Designing a minibinder against a quercetin dioxygenase-like cupin family protein

The target is a quercetin dioxygenase-like cupin family protein.

Target sequence: MNHPAPSLSDYLPARIAGTAGIPWIPMSAQKSWKPLRFFADDRGFVELLRMEPGAVMPLHRHTGEIHAFNLAGQRQLCTGEIIGPGDYVYEPNGNRDWWKVVGDEPMTALVIVMGTVEFVGPGDVVRARASASTQLEAYRSYCAEHGLAVLDLVD

Starting binder sequence: GDKQYEELLEALKEFVEENKGNKKLASIVKELIEELIKVYNTLKGKPNETDMMVANFMSQIEYLQEDYPDYDWSKIFAVLDQ

Computed backbone of the complex, before any changes:
């Protein structure tokens, strides 16, 4: 039996969430983010991250892998590398890091977070977590507070 | 740079001496001092990396301020104003 030629109905549309409809959500005076996707069962999330010149991402570790792609500005990793536009950074499961925005321009990156980001304080104590569930709640709360529509970004 | 490291180290040592009556807090800060010295010894002569180290340790001190808000942390945070 010959394979029939595909029709347009055989193609599923991509899930497209144009970033203009998603707010920049402040985390601090120097850091904001824009959610792109939340994976089920706290498996991870995808965001645009924006940080102002001189801002520090403090000591943190990851329970899963990180894929980051720098879109604008520059950041310096604690190991000394300068990450600029077009650079890809892979962080393996369990990596510990801190880094800083360098130069005079805001840093923007696409970040795919598998698992959870754990911000670690003295005595290796987890002080805060960023997970799909915490970030989804923050997104929904921000939208409710500002009268914005909540897009369906959940996997 | 090296100057901010030296100022931070001195401020932390002074904090421990001034607050030795809280043994738990003093012990935690002593451990941070030991780690600060250890990390600095791997980074000295590298001013950008040393500045990033100082900034990271300040975020660690902010966590202690959250846990011990009734203590005077101002001399430590003033190091960043240099």
């Amino acid at each position: 039996m010959n394979h029939p030629a595909p029709s347009l109905s055989d193609y599923l549309p991509a899930r497209i969430a144009g970033t203009a409809g998603i707010p920049w959500i402040p985390m601090s005076a120097q850091k904001s983010w824009k959610p792109l996707r939340f994976f089920a069962d706290d498996r991870g999330f995808v965001e645009l991250l924006r940080m102002e010149p001189g801002a520090v991402m403090p000591l943190h570790r990851h329970t899963g892998e990180i894929h980051a792609f720098n879109l604008a500005g520059q950041r310096q990793l604690c190991t000394g590398e300068i990450i600029g536009p077009g650079d890809y950074v892979y962080e393996p499961n369990g990596n510990r890091d801190w880094w800083k925005v360098v130069g005079d321009e805001p840093m923007t990156a696409l970040v795919i977070v598998m698992g959870t980001v754990e911000f670690v304080g003295p005595g290796d104590v987890v002080r805060a977590r960023a997970s799909a569930s915490t970030q989804l709640e923050a997104y929904r709360s921000y939208c409710a507070e500002h009268g914005l529509a909540v897009l369906d970004l959940v996997d | 740079g090296d100057k901010q490291y030296e100022e931070l180290l001195e401020a932390l040592k002074e904090f421990v001496e001034e607050n030795k009556g809280n043994k738990k807090l003093a012990s935690i800060v002593k451990e941070l001092i030991e780690e600060l010295i250890k990390v600095y010894n791997t980074l000295k002569g590298k001013p950008n990396e040393t500045d990033m180290m100082v900034a990271n340790f300040m975020s660690q001190i902010e966590y202690l301020q959250e846990d011990y808000p009734d203590y005077d942390w101002s001399k430590i945070f003033a190091v960043l104003d240099q």

All structures and binding outcomes here are computed predictions, not measurements.

1. After Leu12→Met in the binder's first helix, the predicted interface is plausibly as stable as before. Neither side chain keeps a steady contact with the target, which probably explains why exchanging one hydrophobic residue for another matters so little. The starting design remains the incumbent, the best design so far and the basis for the next variant.

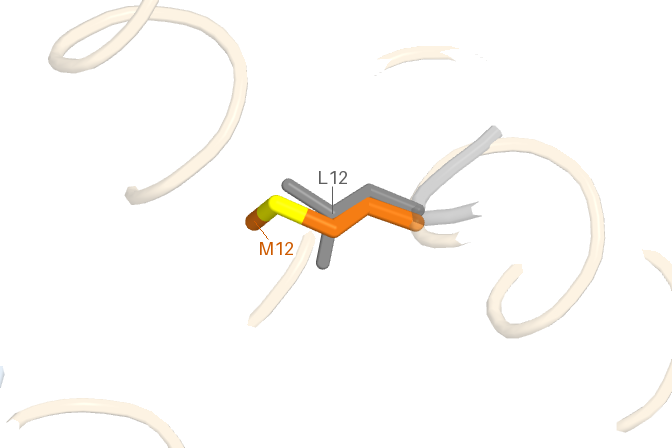
Leu12→Met, with the old side chain gray and the new one orange; target residues, blue in close-ups, are too distant to appear here. Only one of the repeated predictions is pictured each time, with dashes for its possible hydrogen bonds; the text counts only contacts that most of the models share.

2. Swapped into the incumbent, Ser59→Glu in helix 3 impairs predicted binding. The serine only grazes target Pro58, and with glutamate the binder cannot be placed reliably on the target. A longer, charged side chain may be a poor neighbour for the nonpolar proline ring. The replacement is dropped.

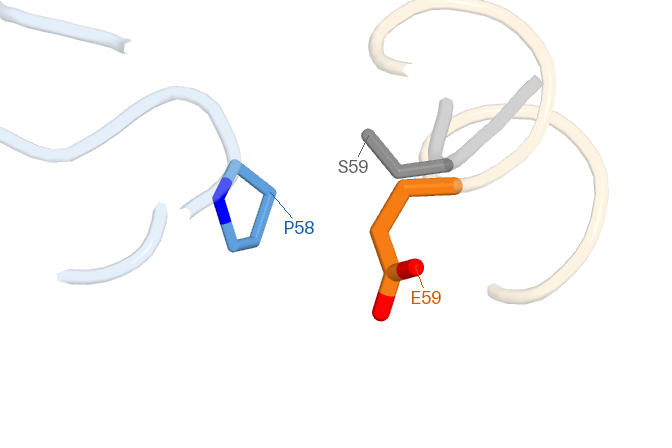
Ser59→Glu beside target Pro58.

3. Given Leu32→Val in helix 2, the variant is expected to roughly equal the incumbent in binding. Leucine rests against target Pro122, and valine keeps that contact despite being a carbon smaller. The full reach of leucine seems unnecessary, but shortening it brings no advantage, so the incumbent stands.

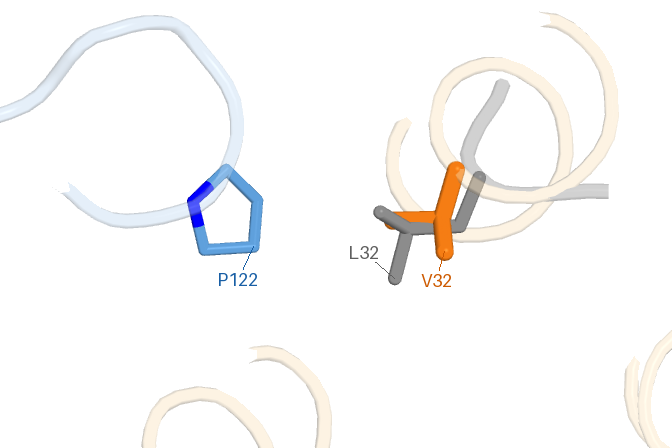
Leu32→Val beside target Pro122.

4. With Leu32→Ile, computed binding comes out weaker than for the incumbent. Where leucine met target Pro122, the isoleucine variant has no dependable bound arrangement to inspect. Isoleucine branches next to the backbone, but so does the tolerated valine, so branching alone cannot explain the loss. The binder keeps Leu32.

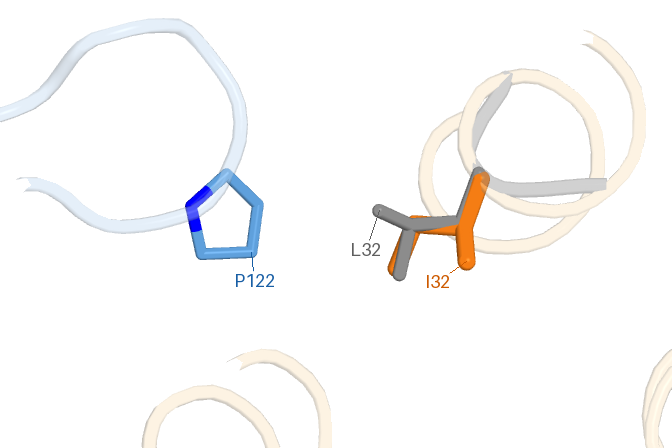
Leu32→Ile near target Pro122, with the variant superimposed on the incumbent's pose.

5. The predicted affinity conferred by Ser59→Val exceeds that of the incumbent. Valine packs against target Pro58, which serine only brushed, and elsewhere binder Glu49 gains a hydrogen bond to target Gln76. Taken with the glutamate result, this suggests that the proline ring prefers a compact, nonpolar partner to a polar or charged one. This variant becomes the incumbent.

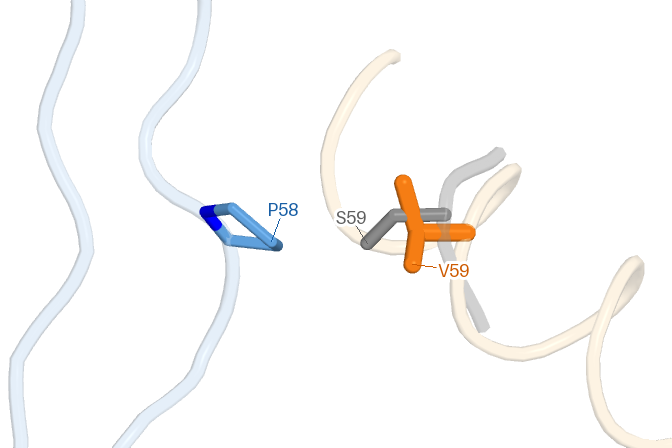
Ser59→Val beside target Pro58.

6. After Tyr63→Met in helix 3, the modelled interface is plausibly far less stable. Tyrosine lies against target Gly121, Pro122 and Arg127, whereas the methionine variant finds no convincing placement. A flexible chain may be unable to substitute for the broad, rigid face of the ring, even though it is hydrophobic. The binder keeps Tyr63.

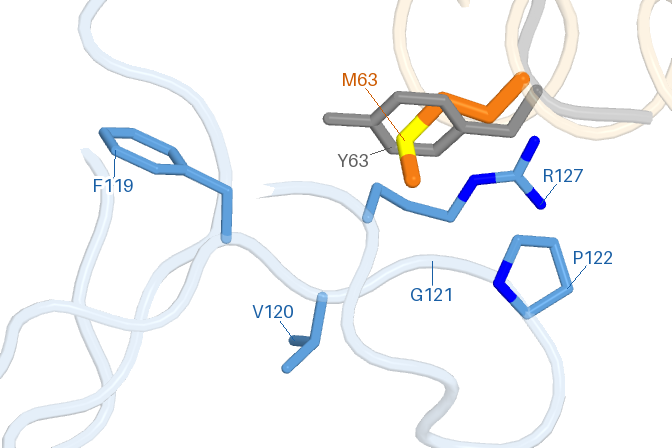
Tyr63→Met overlaid on the incumbent's pose, with target Phe119, Val120, Gly121, Pro122 and Arg127.

7. Introduced into the incumbent, Asp81→Asn in helix 4 leaves predicted binding essentially unaltered. The replacement removes a negative charge while preserving size, and neither residue has a lasting contact with the target. That charge appears unimportant for binding, and the change is not kept.

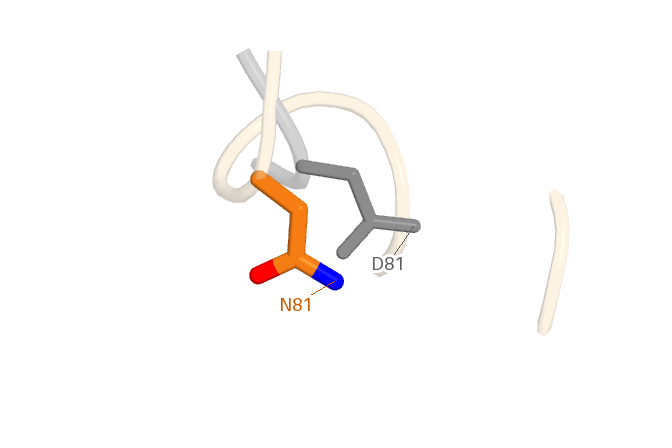
Asp81→Asn, with no target residue near enough to draw.

8. Given Ile28→Met in helix 2, the variant is expected to bind about as well as the incumbent. Both side chains merely skim target Pro122, so the extra reach of methionine yields no closer packing. Ile28 stays in the binder.

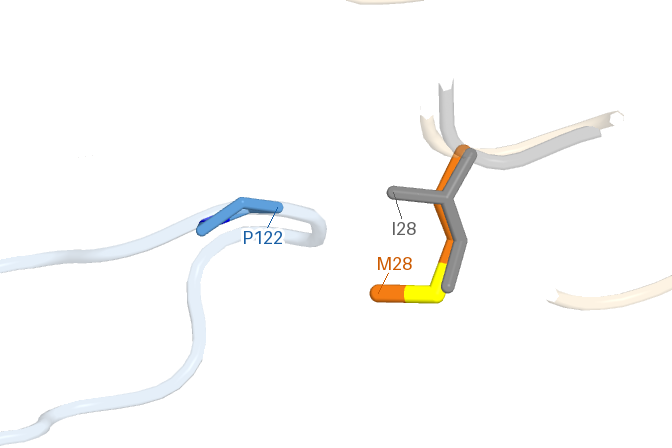
Ile28→Met beside target Pro122.

9. With Tyr63→Ser, modelled binding comes out far weaker than for the incumbent. Serine retains a hydroxyl group but lacks the ring of the tyrosine that covered target Gly121, Pro122 and Arg127, and the binder's position becomes uncertain. So short a side chain probably cannot span this patch. The variant is set aside.

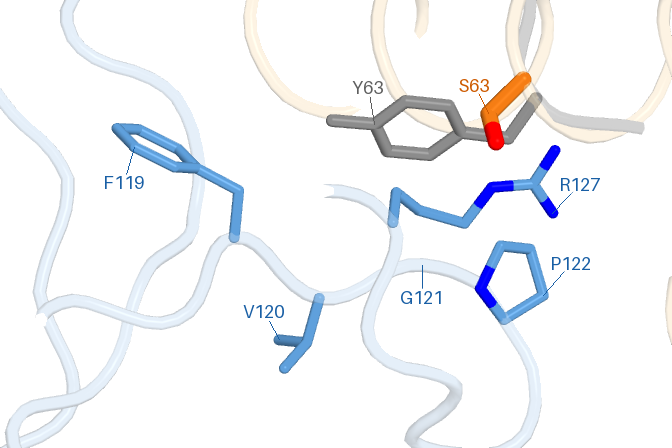
Tyr63→Ser superimposed on the incumbent's pose, with target residues Phe119 through Pro122 and Arg127.

10. The computed affinity conferred by Lys23→Glu in helix 2 about equals that of the incumbent. Neither residue engages the target in a sustained way, which may be why even a reversal of charge is tolerated. The incumbent is unchanged.

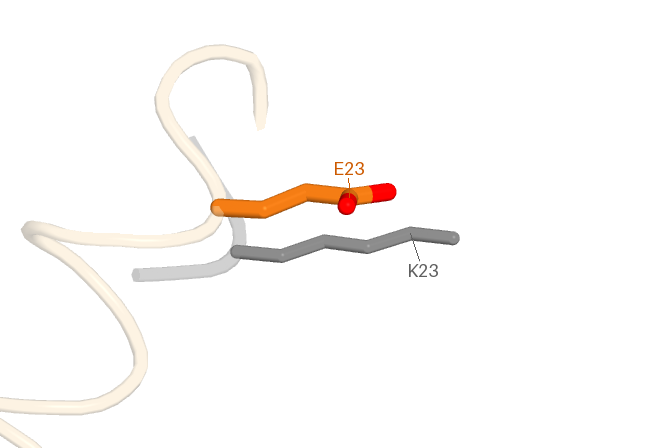
Lys23→Glu, with the target too far away to be shown.

11. After Tyr63→Ile, the predicted interface is plausibly much less stable. Tyrosine's packing against target Gly121, Pro122 and Arg127 gives way to a complex with no well-defined arrangement. Isoleucine is nonpolar but short and branched, which suggests that hydrophobicity is insufficient here without a suitable shape. The replacement is discarded.

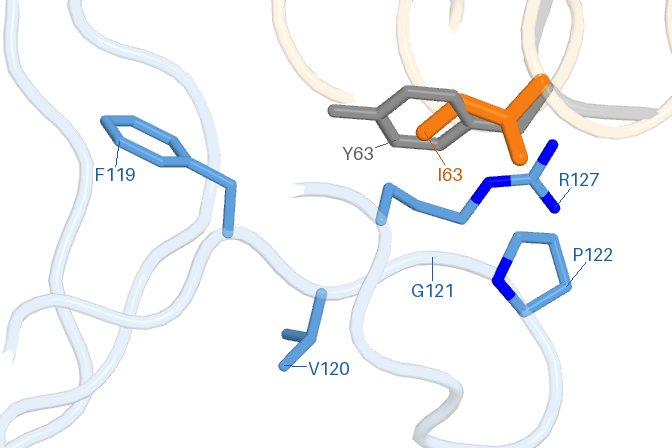
Tyr63→Ile laid over the incumbent's pose, with target Phe119, Val120, Gly121, Pro122 and Arg127.

12. Swapped into the incumbent, Gln60→Arg in helix 3 severely impairs predicted binding. Glutamine hydrogen-bonds to the backbone of target Val120 and fits against Gly121 and Pro122, while the arginine variant cannot be positioned with confidence. A backbone partner has little freedom to adjust, so the longer, charged arginine may fail to reproduce the geometry of the neutral amide. The binder retains Gln60.

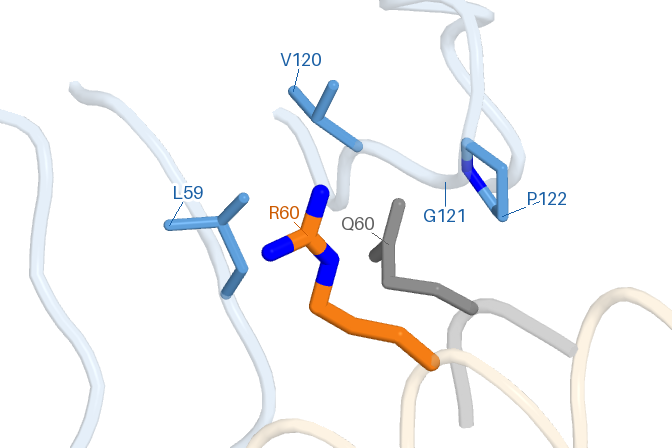
Gln60→Arg with target Leu59, Val120, Gly121 and Pro122.

13. Given Leu43→Met in helix 2, the variant is expected to surpass the incumbent in binding by a wide margin. Leucine hardly reaches target Cys78, whereas methionine settles against both Cys78 and Gly80. Other binder residues gain contacts too: Ile28 packs against target Pro122, Thr42 meets target Thr79, and Lys46 hydrogen-bonds to the backbone of that same threonine. In exchange, binder Glu49 loses its hydrogen bond to target Gln76, and binder Met52 parts from target Cys78 and Trp99. The longer, unbranched side chain plausibly follows the target surface better and lets helix 2 sit more snugly. This variant, which also carries Val59, becomes the incumbent.

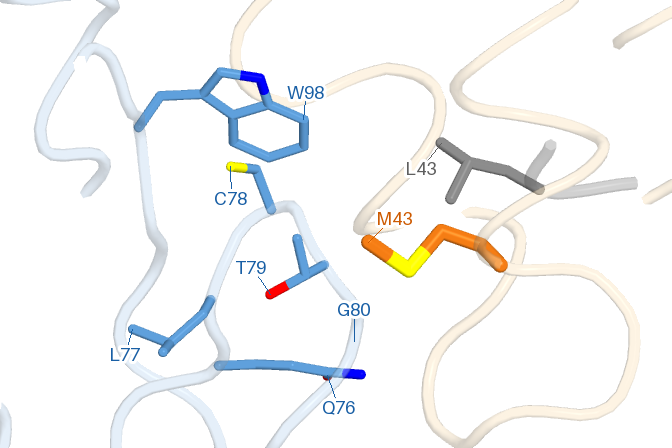
Leu43→Met with target residues Gln76 through Gly80 and Trp98.

14. With Asn56→Phe in helix 3, predicted binding comes out about equal to that of the incumbent. Asparagine hydrogen-bonds to the backbone of target Leu59 and lies against both Leu59 and Trp98. Phenylalanine gives up the bond but keeps both packing partners. Meanwhile, binder Ala55 loses contact with target Trp98, and binder Gln60 with target Gly121. The larger aromatic surface may offset these losses, but there is no net gain, and Asn56 stays.

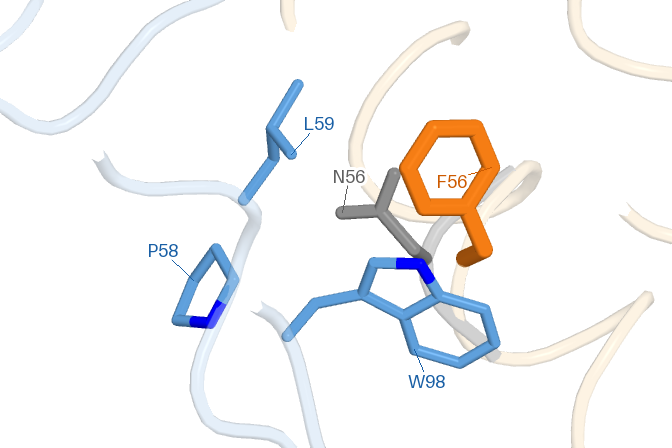
Asn56→Phe with target Pro58, Leu59 and Trp98.

15. The modelled affinity conferred by Tyr63→Leu trails far behind that of the incumbent. No trustworthy bound structure emerges once tyrosine is taken from its place against target Gly121, Pro122 and Arg127. Leucine suits helices well, so the likelier problem is the missing flat ring and its reach. The incumbent stands.

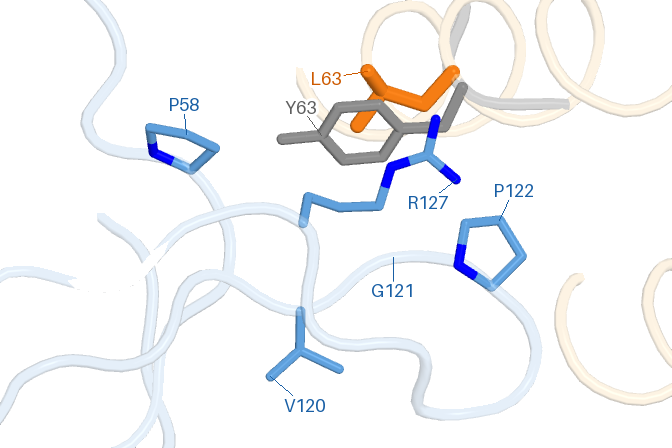
Tyr63→Leu overlaid on the incumbent's pose, with target Pro58, Val120, Gly121, Pro122 and Arg127.

16. After Asp51→Trp in helix 3, the computed interface is plausibly far less stable. Both residues make only glancing contact with target Lys100, so the contacts do not explain the drop. Losing a negative charge near the lysine, or adding bulk that finds little to pack against, could contribute. The binder keeps Asp51.

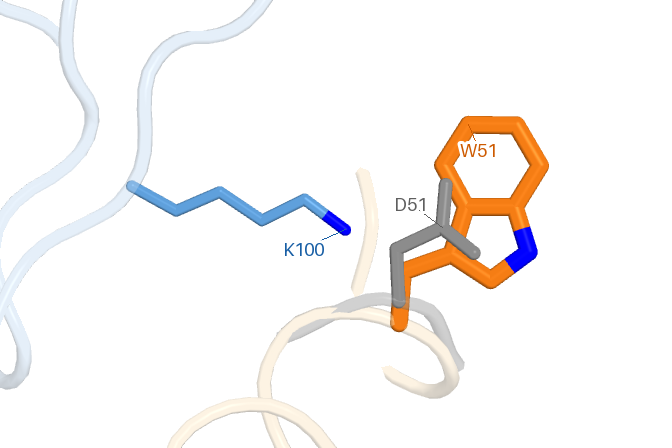
Asp51→Trp beside target Lys100.

17. Placed in the incumbent, Asn56→Met greatly impairs predicted binding. Methionine still touches target Trp98 but loses both the backbone hydrogen bond and the packing that asparagine had with target Leu59. Helix 2 also loses contacts: binder Ile28 with target Pro122, binder Thr42 with target Thr79, and binder Met43 with target Cys78. Since phenylalanine is tolerated without the hydrogen bond, the damage more likely comes from leaving target Leu59 altogether, along with this wider loosening. The replacement is not carried forward.

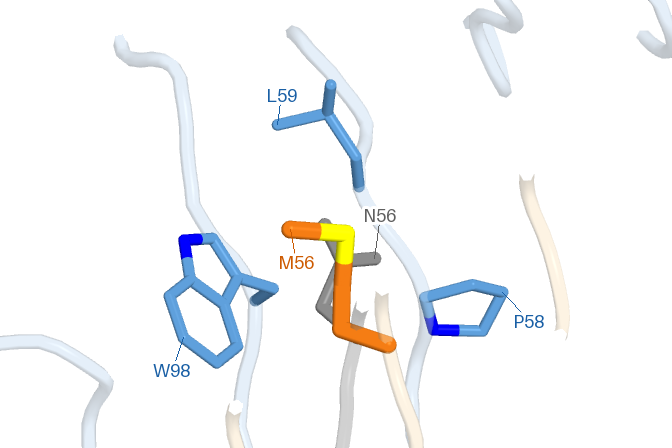
Asn56→Met with target Pro58, Leu59 and Trp98.

18. Given Tyr63→Gln, the variant is expected to fall far short of the incumbent in binding. Tyrosine's contacts with target Gly121, Pro122 and Arg127 have no clear counterpart, because the variant's placement is unresolved. Glutamine can form hydrogen bonds, but that apparently does not make up for the lost aromatic surface. Tyr63 is retained.

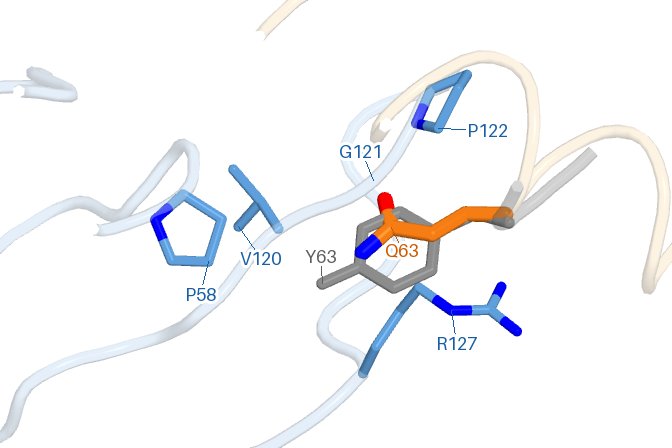
Tyr63→Gln with target Pro58, Val120, Gly121, Pro122 and Arg127.

The best design overall is variant 13, which combines Ser59→Val and Leu43→Met. It is predicted to bind far better than the starting design, and its interface is modelled with confidence.

Final binder sequence: GDKQYEELLEALKEFVEENKGNKKLASIVKELIEELIKVYNTMKGKPNETDMMVANFMVQIEYLQEDYPDYDWSKIFAVLDQ

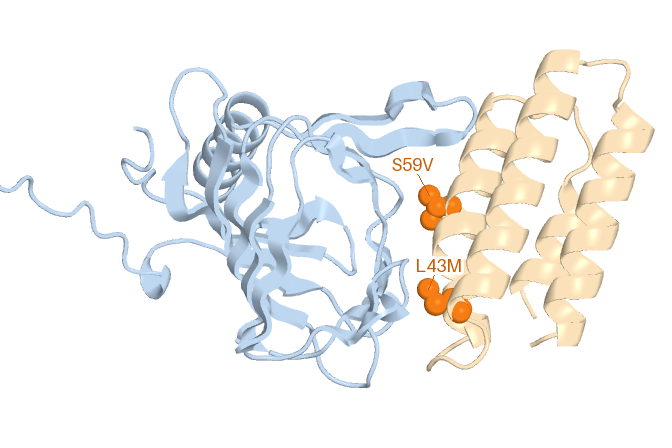
The whole final complex, with the target pale blue, the binder pale orange and the replaced side chains, Met43 and Val59, as orange spheres.

The predictions favor a binder whose third helix carries the centre of the interface. Position 63 calls for tyrosine against target Gly121, Pro122 and Arg127, probably for its ring, although no other aromatic residue is tested there. Glutamine at 60 supplies a hydrogen bond to the target's Val120 backbone, and a compact nonpolar valine at 59 suits target Pro58. Position 56 accepts asparagine or phenylalanine, both of which reach target Leu59 as well as Trp98. On helix 2, the predictions strongly favor methionine over leucine at 43, against target Cys78 and Gly80.

The final model also has binder Glu66 and Asp67 in salt bridges with target Arg127, binder Met52 against target Gln76, Trp98 and Lys100, and the binder's Lys46 to Asn48 loop hydrogen-bonded to target Thr79 and Gln76. No variant tests these positions.

The predictions argue against methionine, serine, isoleucine, leucine or glutamine at binder position 63, and against arginine at 60, glutamate at 59, methionine at 56, tryptophan at 51 and isoleucine at 32, where leucine or valine serves. The replacements tried at 12, 23, 28 and 81 make little difference. Both predicted gains come from turning a marginal contact into close packing with a nonpolar side chain of suitable shape.